Engineer: The target is a Costars domain-containing protein from Agaricales, possibly just one domain of it. The site is mostly helical, with adjoining loops, and the binder is an antibody Fv.

Target: MRWRFEVRVRTLFLLQMSLNTAHEIEILKNAIKDNGTTGSDGKKSVAYGILFDKTANTLEALNGTLRAAKRQKKVAFDAELLMMPRDKDVQVTLLED

Starting design: VH: EVQLQQSGAELVRPGALVKLSCKASGFNFKIYLMHWVKQRPEQGLELIGWILPLVGIAIYDPKFQDKASITADTSSNTAYLQLSSLTSEDTAVYYCARDSHGSLYYWGQGTTLTVSS VL: DIKMTQSPSSMSASLGESVTITCKASRDVDDFLSWYQQKPWKSPKTLIYYADVLADGVPSRFSGSGSGQDYSLTISSLESDDTATYYCLQNYLGPATFGSGTKLELK

Backbone model:
Amino acid sequence: MRWRFEVRVRTLFLLQMSLNTAHEIEILKNAIKDNGTTGSDGKKSVAYGILFDKTANTLEALNGTLRAAKRQKKVAFDAELLMMPRDKDVQVTLLED
Amino acid sequence: EVQLQQSGAELVRPGALVKLSCKASGFNFKIYLMHWVKQRPEQGLELIGWILPLVGIAIYDPKFQDKASITADTSSNTAYLQLSSLTSEDTAVYYCARDSHGSLYYWGQGTTLTVSS
Amino acid sequence: DIKMTQSPSSMSASLGESVTITCKASRDVDDFLSWYQQKPWKSPKTLIYYADVLADGVPSRFSGSGSGQDYSLTISSLESDDTATYYCLQNYLGPATFGSGTKLELK
């Protein structure tokens, strides 16, 4: 009983994390593509400040989405923690479309 | 923008049943956990439980298993907390809060429930 | 069930000082630790999630640190607006557990 309850709780928690994180990462990718510039390597990059402004109404926890996307190797940026306004010029690069 | 609008204050008698609501807007209601949190006067925060609206399955802290019933209506983007067999211990503010990245990132304004004889 | 031990239960500090609030989990919570500020008669406000990520609009004088079982919230350069009660929350694979709270007052 308790083992099945714990499995159910874990499964539902992980399901919602998987679904809403994937949804948020797609919003992030589209924001980079729509507002970024293409480098010589063919990859799109956008300044964090622009991304922060453009996702204000669609990604409520932008830094959480960025951390998840970076750990999945879908974006790259040179910082452990991004903060406005300090990091407004840090480039966020789309690695995987 | 994410918004959680909770129903108004309730004054009820012991032994009654009450159903509180939390109407969501500005996000995909189905795929985020909705939490319910209790705070008695001058006390800390207690998790009652949560629901994943996509599947309609609620999970409860053991202390609330026989007190609370959490449901969600995906056609109206509304979560509900039903409390039964009310006593003075149920007098509290009740919050709904949406999960984001494992935190209760967005909070409703709270609903004050007063159970008075 | 994961027990959270938050300390201190209350504290007093002067403007411009730095304070640290701690939460210890009874097991590893894998950085699923968040911090909330609550003022009287108001909903809690998210300060920090993922142990160290600032929520949008939160001043950088708030910082989170820690890993595993031991986590801290540091508030530097205290301002009068920081008078509040602070809570930690673990939310590792559910069910979530709040710390007991820390009431911060400015002298």

Analyst: All structures and outcomes here are computed rather than measured, so real binding may differ. Numbering runs sequentially along each chain. Binder residues are marked VH or VL, and unmarked ones are the target's.

Engineer: VH Arg98, in CDR-H3, has no steady target contact. What is the expected outcome of VH p.Arg98Lys?

Analyst: Binding is predicted to improve, and the mutation is kept. Lysine forms a salt bridge with Glu60, which also gains a hydrogen bond from VH Ser100. Since arginine is positive too, the advantage likely lies in how the charge is positioned.

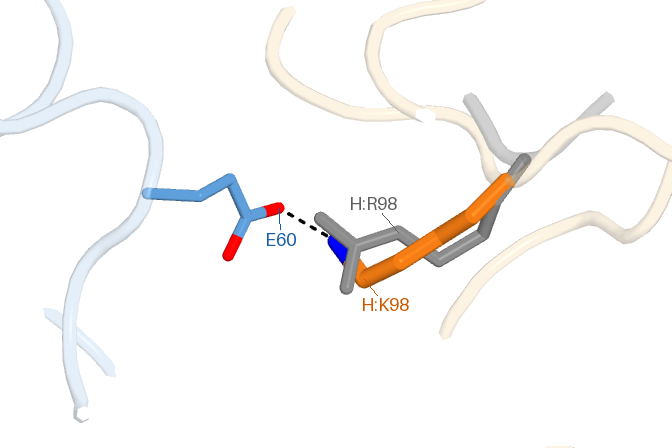
VH p.Arg98Lys, with the old side chain gray, the new one orange and target Glu60 blue. Dashes in these pictures mark polar contacts in a single prediction; the text follows the consensus of the predictions, so the two can differ.

Engineer: VH Tyr32, in CDR-H1, touches Asn20 and hydrogen-bonds to Glu24. Would VH p.Tyr32Ser bind any differently from the best design so far?

Analyst: Yes, far more weakly, by prediction. No reliable bound arrangement emerges. Serine keeps a hydroxyl but is presumably too short to deliver it to Glu24.

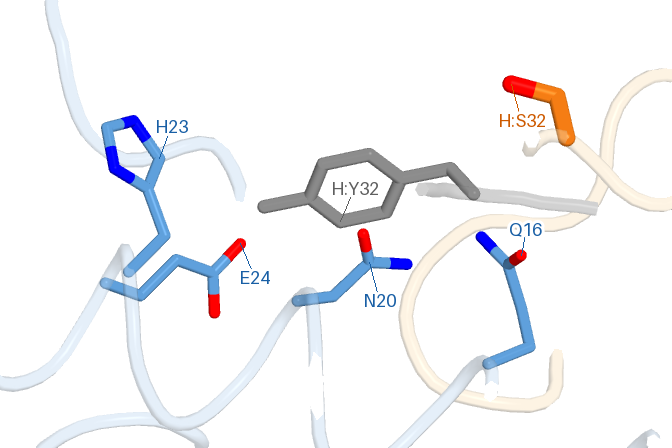
VH p.Tyr32Ser with target Gln16, Asn20, His23 and Glu24.

Engineer: VH Trp50, in CDR-H2, rests against Val9 and Leu12. Is VH p.Trp50Ile tolerated without loss of affinity?

Analyst: No, predicted affinity falls. Isoleucine touches both residues and VH gains other contacts, but VL Phe32 loses Phe13. The broad indole may cover this hydrophobic helix face better.

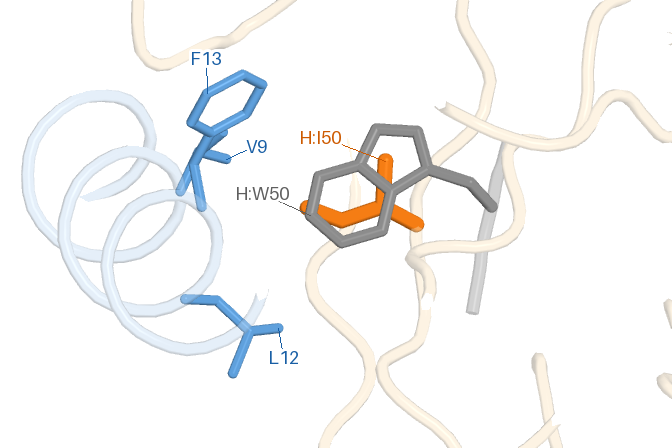
VH p.Trp50Ile with target Val9, Leu12 and Phe13.

Engineer: VL Leu93, in CDR-L3, nestles against Arg10, Phe13 and Leu14. Does VL p.Leu93Ala bring stronger binding?

Analyst: No, modelled binding weakens greatly, and the binder cannot be placed with confidence. A methyl group probably leaves this patch underfilled.

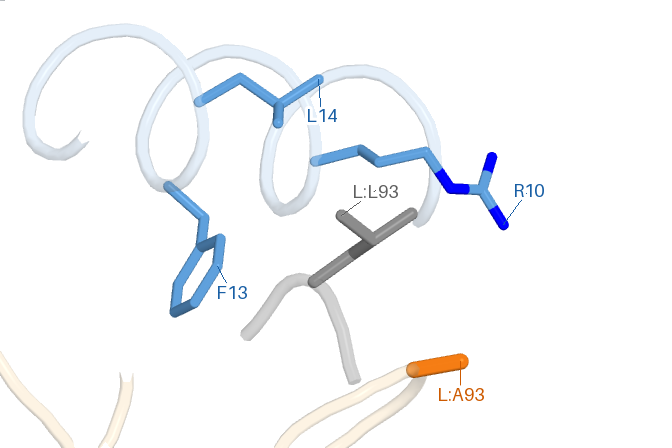
VL p.Leu93Ala, overlaid on the earlier pose, with target Arg10, Phe13 and Leu14.

Engineer: Nearby, VL Asn91 also touches Phe13. After VL p.Asn91Asp, does the binder attach better?

Analyst: No, it is expected to attach far less well, and its position is uncertain. The shape hardly changes, so the likely cost is burying a negative charge beside an aromatic ring.

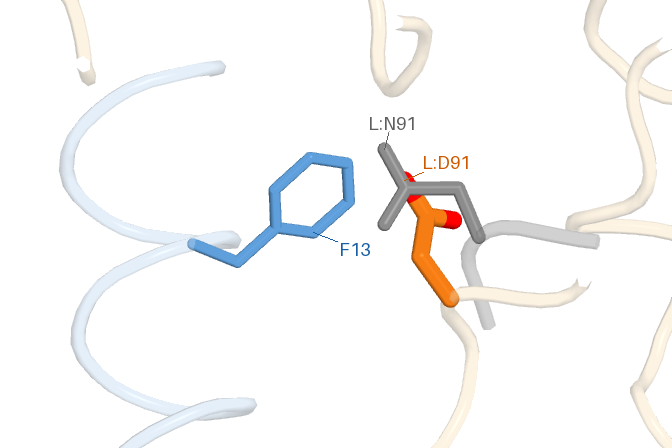
VL p.Asn91Asp with target Phe13.

Engineer: VL Gly94, in the same loop, only grazes Val9 and Phe13. What should we expect from VL p.Gly94Asn?

Analyst: Predicted binding is much diminished. Asparagine meets Val9 and VL gains contacts elsewhere, but VH Ile31 loses its packing against Leu19 and Asn20, and VH Leu33 loses Gln16. Making room for a side chain may shift the whole binder.

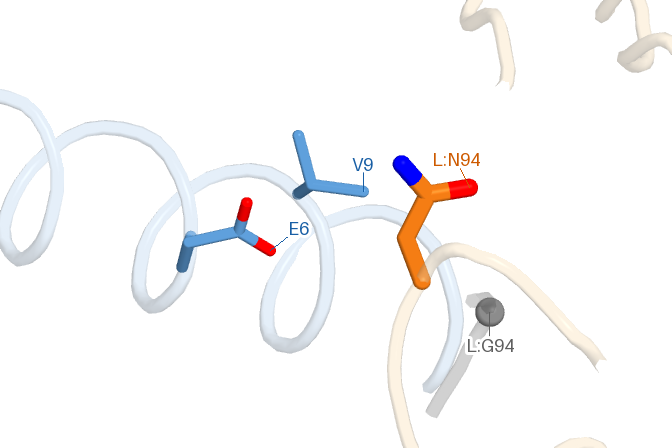
VL p.Gly94Asn with target Glu6 and Val9, the old binder overlaid on the new pose.

Engineer: Back to VL Leu93, against Arg10, Phe13 and Leu14. Would VL p.Leu93Phe change binding?

Analyst: Yes, it is predicted to be far weaker. The ring merely brushes Glu6 and Arg10. VL Arg27 pairs with Glu6 but approaches the like-charged Arg10, while VH Ile31 and VH Trp50 lose packing. Taken with the alanine variant, this suggests a leucine-sized space.

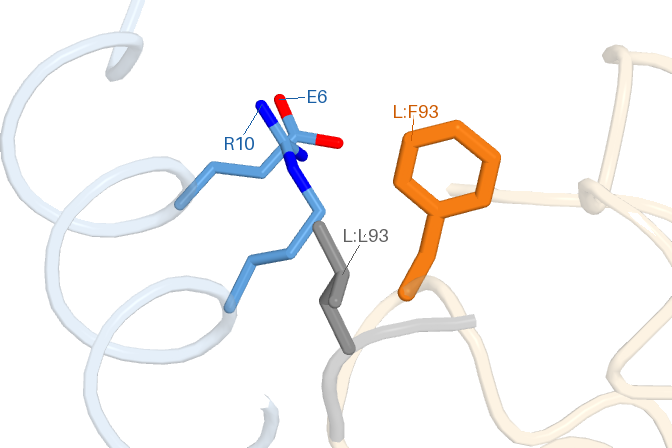
VL p.Leu93Phe with target Glu6 and Arg10, the old binder overlaid on the new pose.

Engineer: VH Lys98 has its salt bridge to Glu60. Is VH p.Lys98Tyr tolerated?

Analyst: No, computed affinity drops sharply, with no dependable picture of the complex. A bulky, neutral ring presumably cannot replace the charge pair.

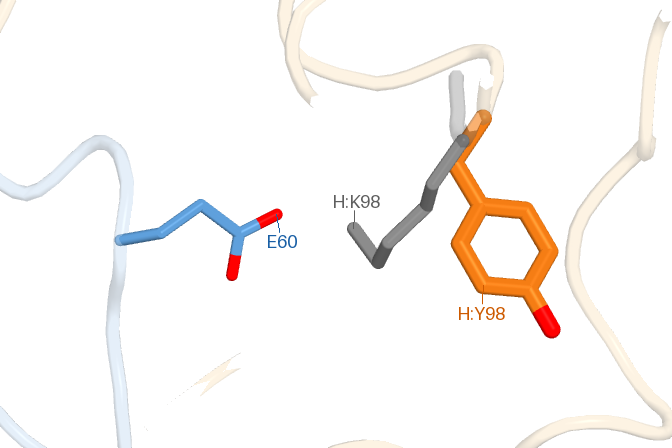
VH p.Lys98Tyr, overlaid on the earlier pose, with target Glu60.

Engineer: VL Val53, in CDR-L2, contacts Asn63 and Leu81. Does VL p.Val53Leu strengthen binding?

Analyst: Yes, stronger binding is predicted, making this the best design so far. Leucine keeps Asn63 and trades Leu81 for Arg67. Its extra reach may suit the hydrocarbon stretch of that arginine.

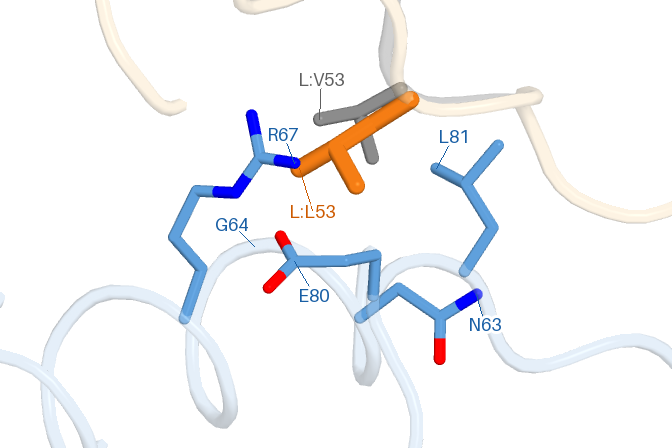
VL p.Val53Leu with target Asn63, Gly64, Arg67, Glu80 and Leu81.

Engineer: VH Tyr32 still touches Asn20 and bonds to Glu24. Does the binder attach better after VH p.Tyr32Leu?

Analyst: No, far less well in the prediction. Leucine keeps Asn20 but cannot bond to Glu24, and VH Ile31 loses Asn20 and His23. A new salt bridge from VL Asp31 to Arg71 apparently cannot compensate.

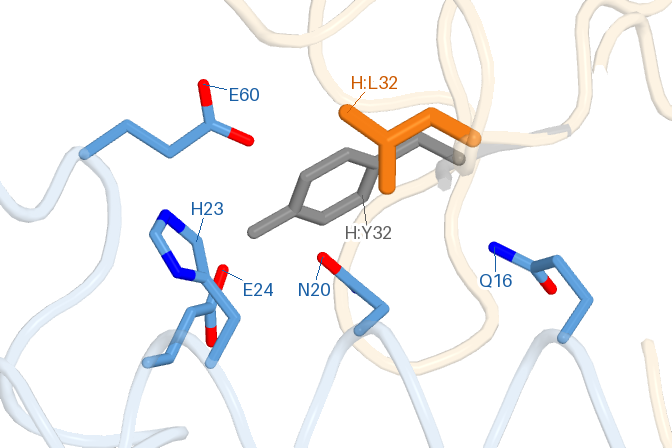
VH p.Tyr32Leu with target Gln16, Asn20, His23, Glu24 and Glu60.

Engineer: VL Asp56, in CDR-L2, lies against Phe52. What is the likely outcome of VL p.Asp56Arg?

Analyst: Binding is expected to improve, and the mutation is carried forward. Arginine hydrogen-bonds to the backbone of Phe52, Thr55, Leu59 and Glu60 and to the Thr55 side chain, while lying against Phe52, Ala56 and Glu60. VL Tyr49 gains a bond to the Ala61 backbone, though VL Tyr50 loses one to Arg67. Where a helix gives way to a loop, backbone carbonyls are often free, which likely suits arginine's several donors.

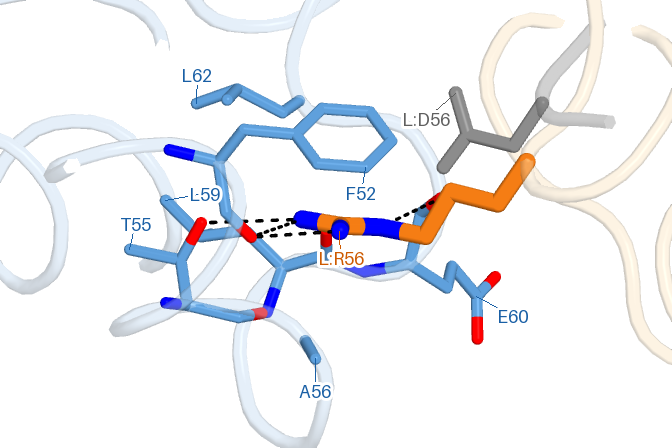
VL p.Asp56Arg with target Phe52, Thr55, Ala56, Leu59 and Glu60.

Engineer: Would VH p.Tyr32Phe, at the tyrosine contacting Asn20 and Glu24, alter binding?

Analyst: Yes, modelled binding is much weaker. The ring still meets Asn20, but the Glu24 bond is gone and VH Leu33 loses Phe13. Only the hydroxyl is removed, which points to that hydrogen bond as important.

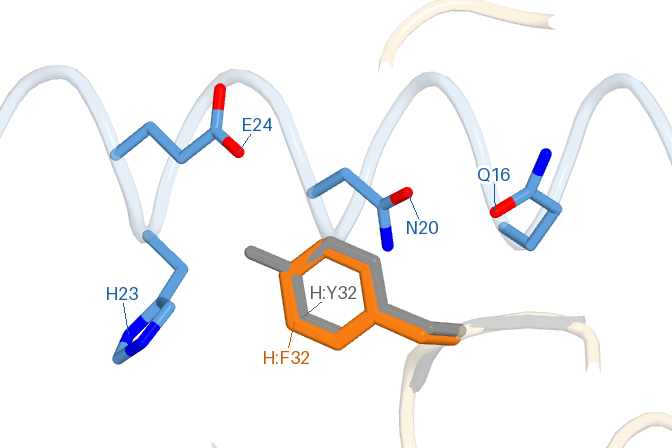
VH p.Tyr32Phe with target Gln16, Asn20, His23 and Glu24.

Engineer: VH Ile31, in CDR-H1, covers Leu19, Asn20 and His23, and its backbone bonds to Asn20. Is VH p.Ile31Gln tolerated?

Analyst: No, affinity is expected to fall. Glutamine keeps only the backbone bond. VH His101 gains packing against Glu24, but VH Tyr32 loses its bond there, and contacts with Leu15 and Phe13 thin out. Isoleucine's packing may steady the loop.

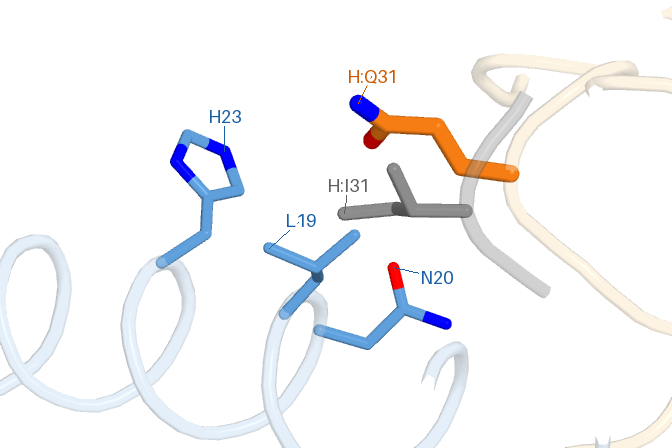
VH p.Ile31Gln with target Leu19, Asn20 and His23.

Engineer: VL Arg56 bonds to Phe52, Thr55, Leu59 and Glu60. Does VL p.Arg56His bind more strongly than the best design so far?

Analyst: No, predicted binding weakens. Histidine only rests on Phe52, and VL Tyr49 loses its Ala61 bond. The ring seems too short, with too few donors, to sustain the network.

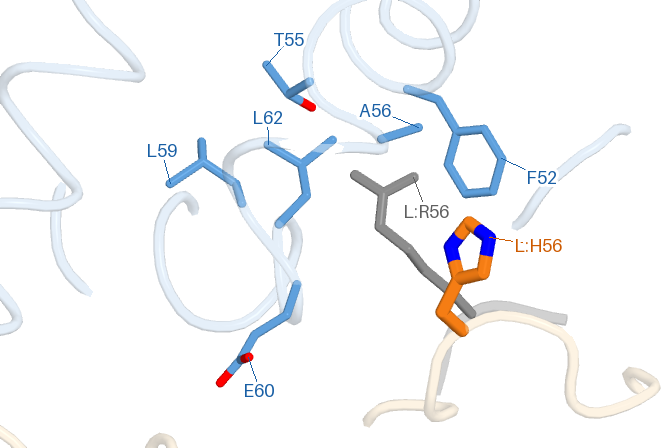
VL p.Arg56His with target Phe52, Thr55, Ala56, Leu59 and Glu60.

Engineer: Returning to VH Ile31, over Leu19, Asn20 and His23, does VH p.Ile31Asn help the binder attach?

Analyst: No, it is computed to attach less well. Again only the backbone bond survives and VH Tyr32 loses its Glu24 bond, while VL Leu93 leaves Arg10 and Phe13. Both amide variants suggest a need for hydrophobic bulk here.

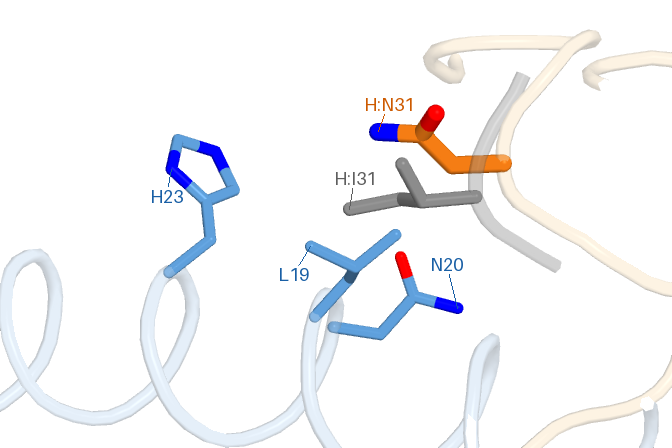
VH p.Ile31Asn with target Leu19, Asn20 and His23.

Engineer: What is expected of VL p.Arg56Met, replacing the arginine that bonds to the target backbone between Phe52 and Glu60?

Analyst: Binding is predicted to diminish. Methionine just skims Ala56, Leu59 and Glu60, VL Tyr49 loses its Ala61 bond, and VL Phe32 loses Phe13. Length without donors or charge appears insufficient.

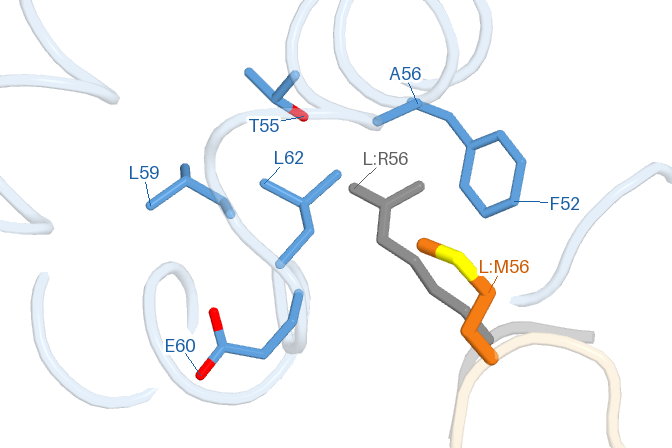
VL p.Arg56Met with target Phe52, Thr55, Ala56, Leu59 and Glu60.

Engineer: VH Gly102, in CDR-H3, scarcely reaches Phe13 and Met17. Would VH p.Gly102Leu bind differently?

Analyst: Yes, more weakly, as modelled. Leucine meets both, but VL Phe32 loses Phe13 and VL Leu93 loses Arg10. The added bulk may displace existing packing.

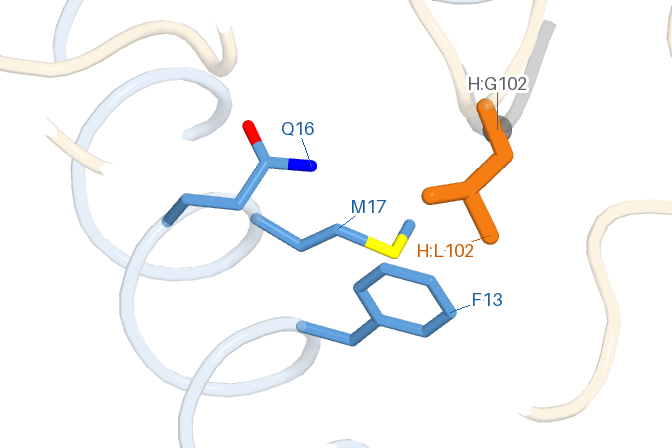
VH p.Gly102Leu with target Phe13, Gln16 and Met17.

Engineer: VH Tyr105, also in CDR-H3, lies over Glu60 and Ala61 and bonds to the Glu60 backbone. Is VH p.Tyr105Arg tolerated?

Analyst: No, predicted affinity declines. Arginine keeps the Glu60 contacts but forms no salt bridge and loses Ala61. VL Tyr49 loses its Ala61 bond, and packing against Phe13 and Arg10 is reduced. A flat ring probably fits this loop better than another charge.

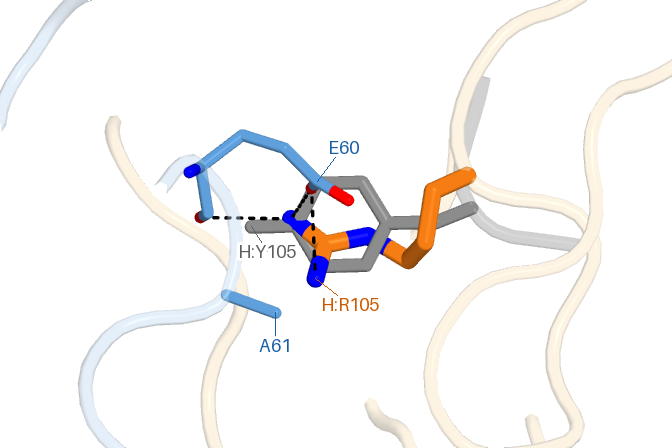
VH p.Tyr105Arg with target Glu60 and Ala61.

Engineer: Which design is best overall?

Analyst: The one combining VH p.Arg98Lys, VL p.Val53Leu and VL p.Asp56Arg. It is predicted to bind far better than the starting design, with a confidently modelled interface.

Final design: VH: EVQLQQSGAELVRPGALVKLSCKASGFNFKIYLMHWVKQRPEQGLELIGWILPLVGIAIYDPKFQDKASITADTSSNTAYLQLSSLTSEDTAVYYCAKDSHGSLYYWGQGTTLTVSS VL: DIKMTQSPSSMSASLGESVTITCKASRDVDDFLSWYQQKPWKSPKTLIYYADLLARGVPSRFSGSGSGQDYSLTISSLESDDTATYYCLQNYLGPATFGSGTKLELK

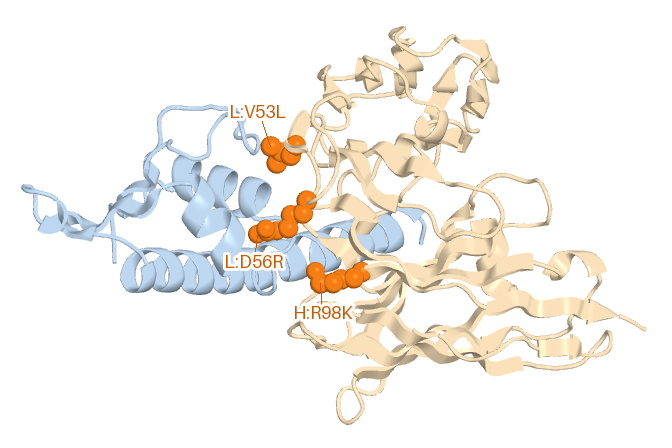
The final complex, with the target pale blue, the binder pale orange and the mutated side chains as orange spheres.

Engineer: What does this target want from a binder?

Analyst: Along the helical face from Val9 to Glu24, the predictions favor well-fitted hydrophobic side chains: tryptophan at VH 50, leucine at VL 93 and isoleucine at VH 31. They also favor tyrosine at VH 32, whose hydroxyl reaches Glu24. Around the Glu60 loop, they favor lysine at VH 98 for the salt bridge, tyrosine at VH 105 for packing and arginine at VL 56 for bonds to the backbone, with leucine at VL 53 against Asn63 and Arg67.

They argue against enlarging VL Gly94 or VH Gly102, putting a negative charge at VL 91, or removing donors at VH 32 or VL 56. A new contact tends not to help predicted binding when it unsettles the packing on the helical face.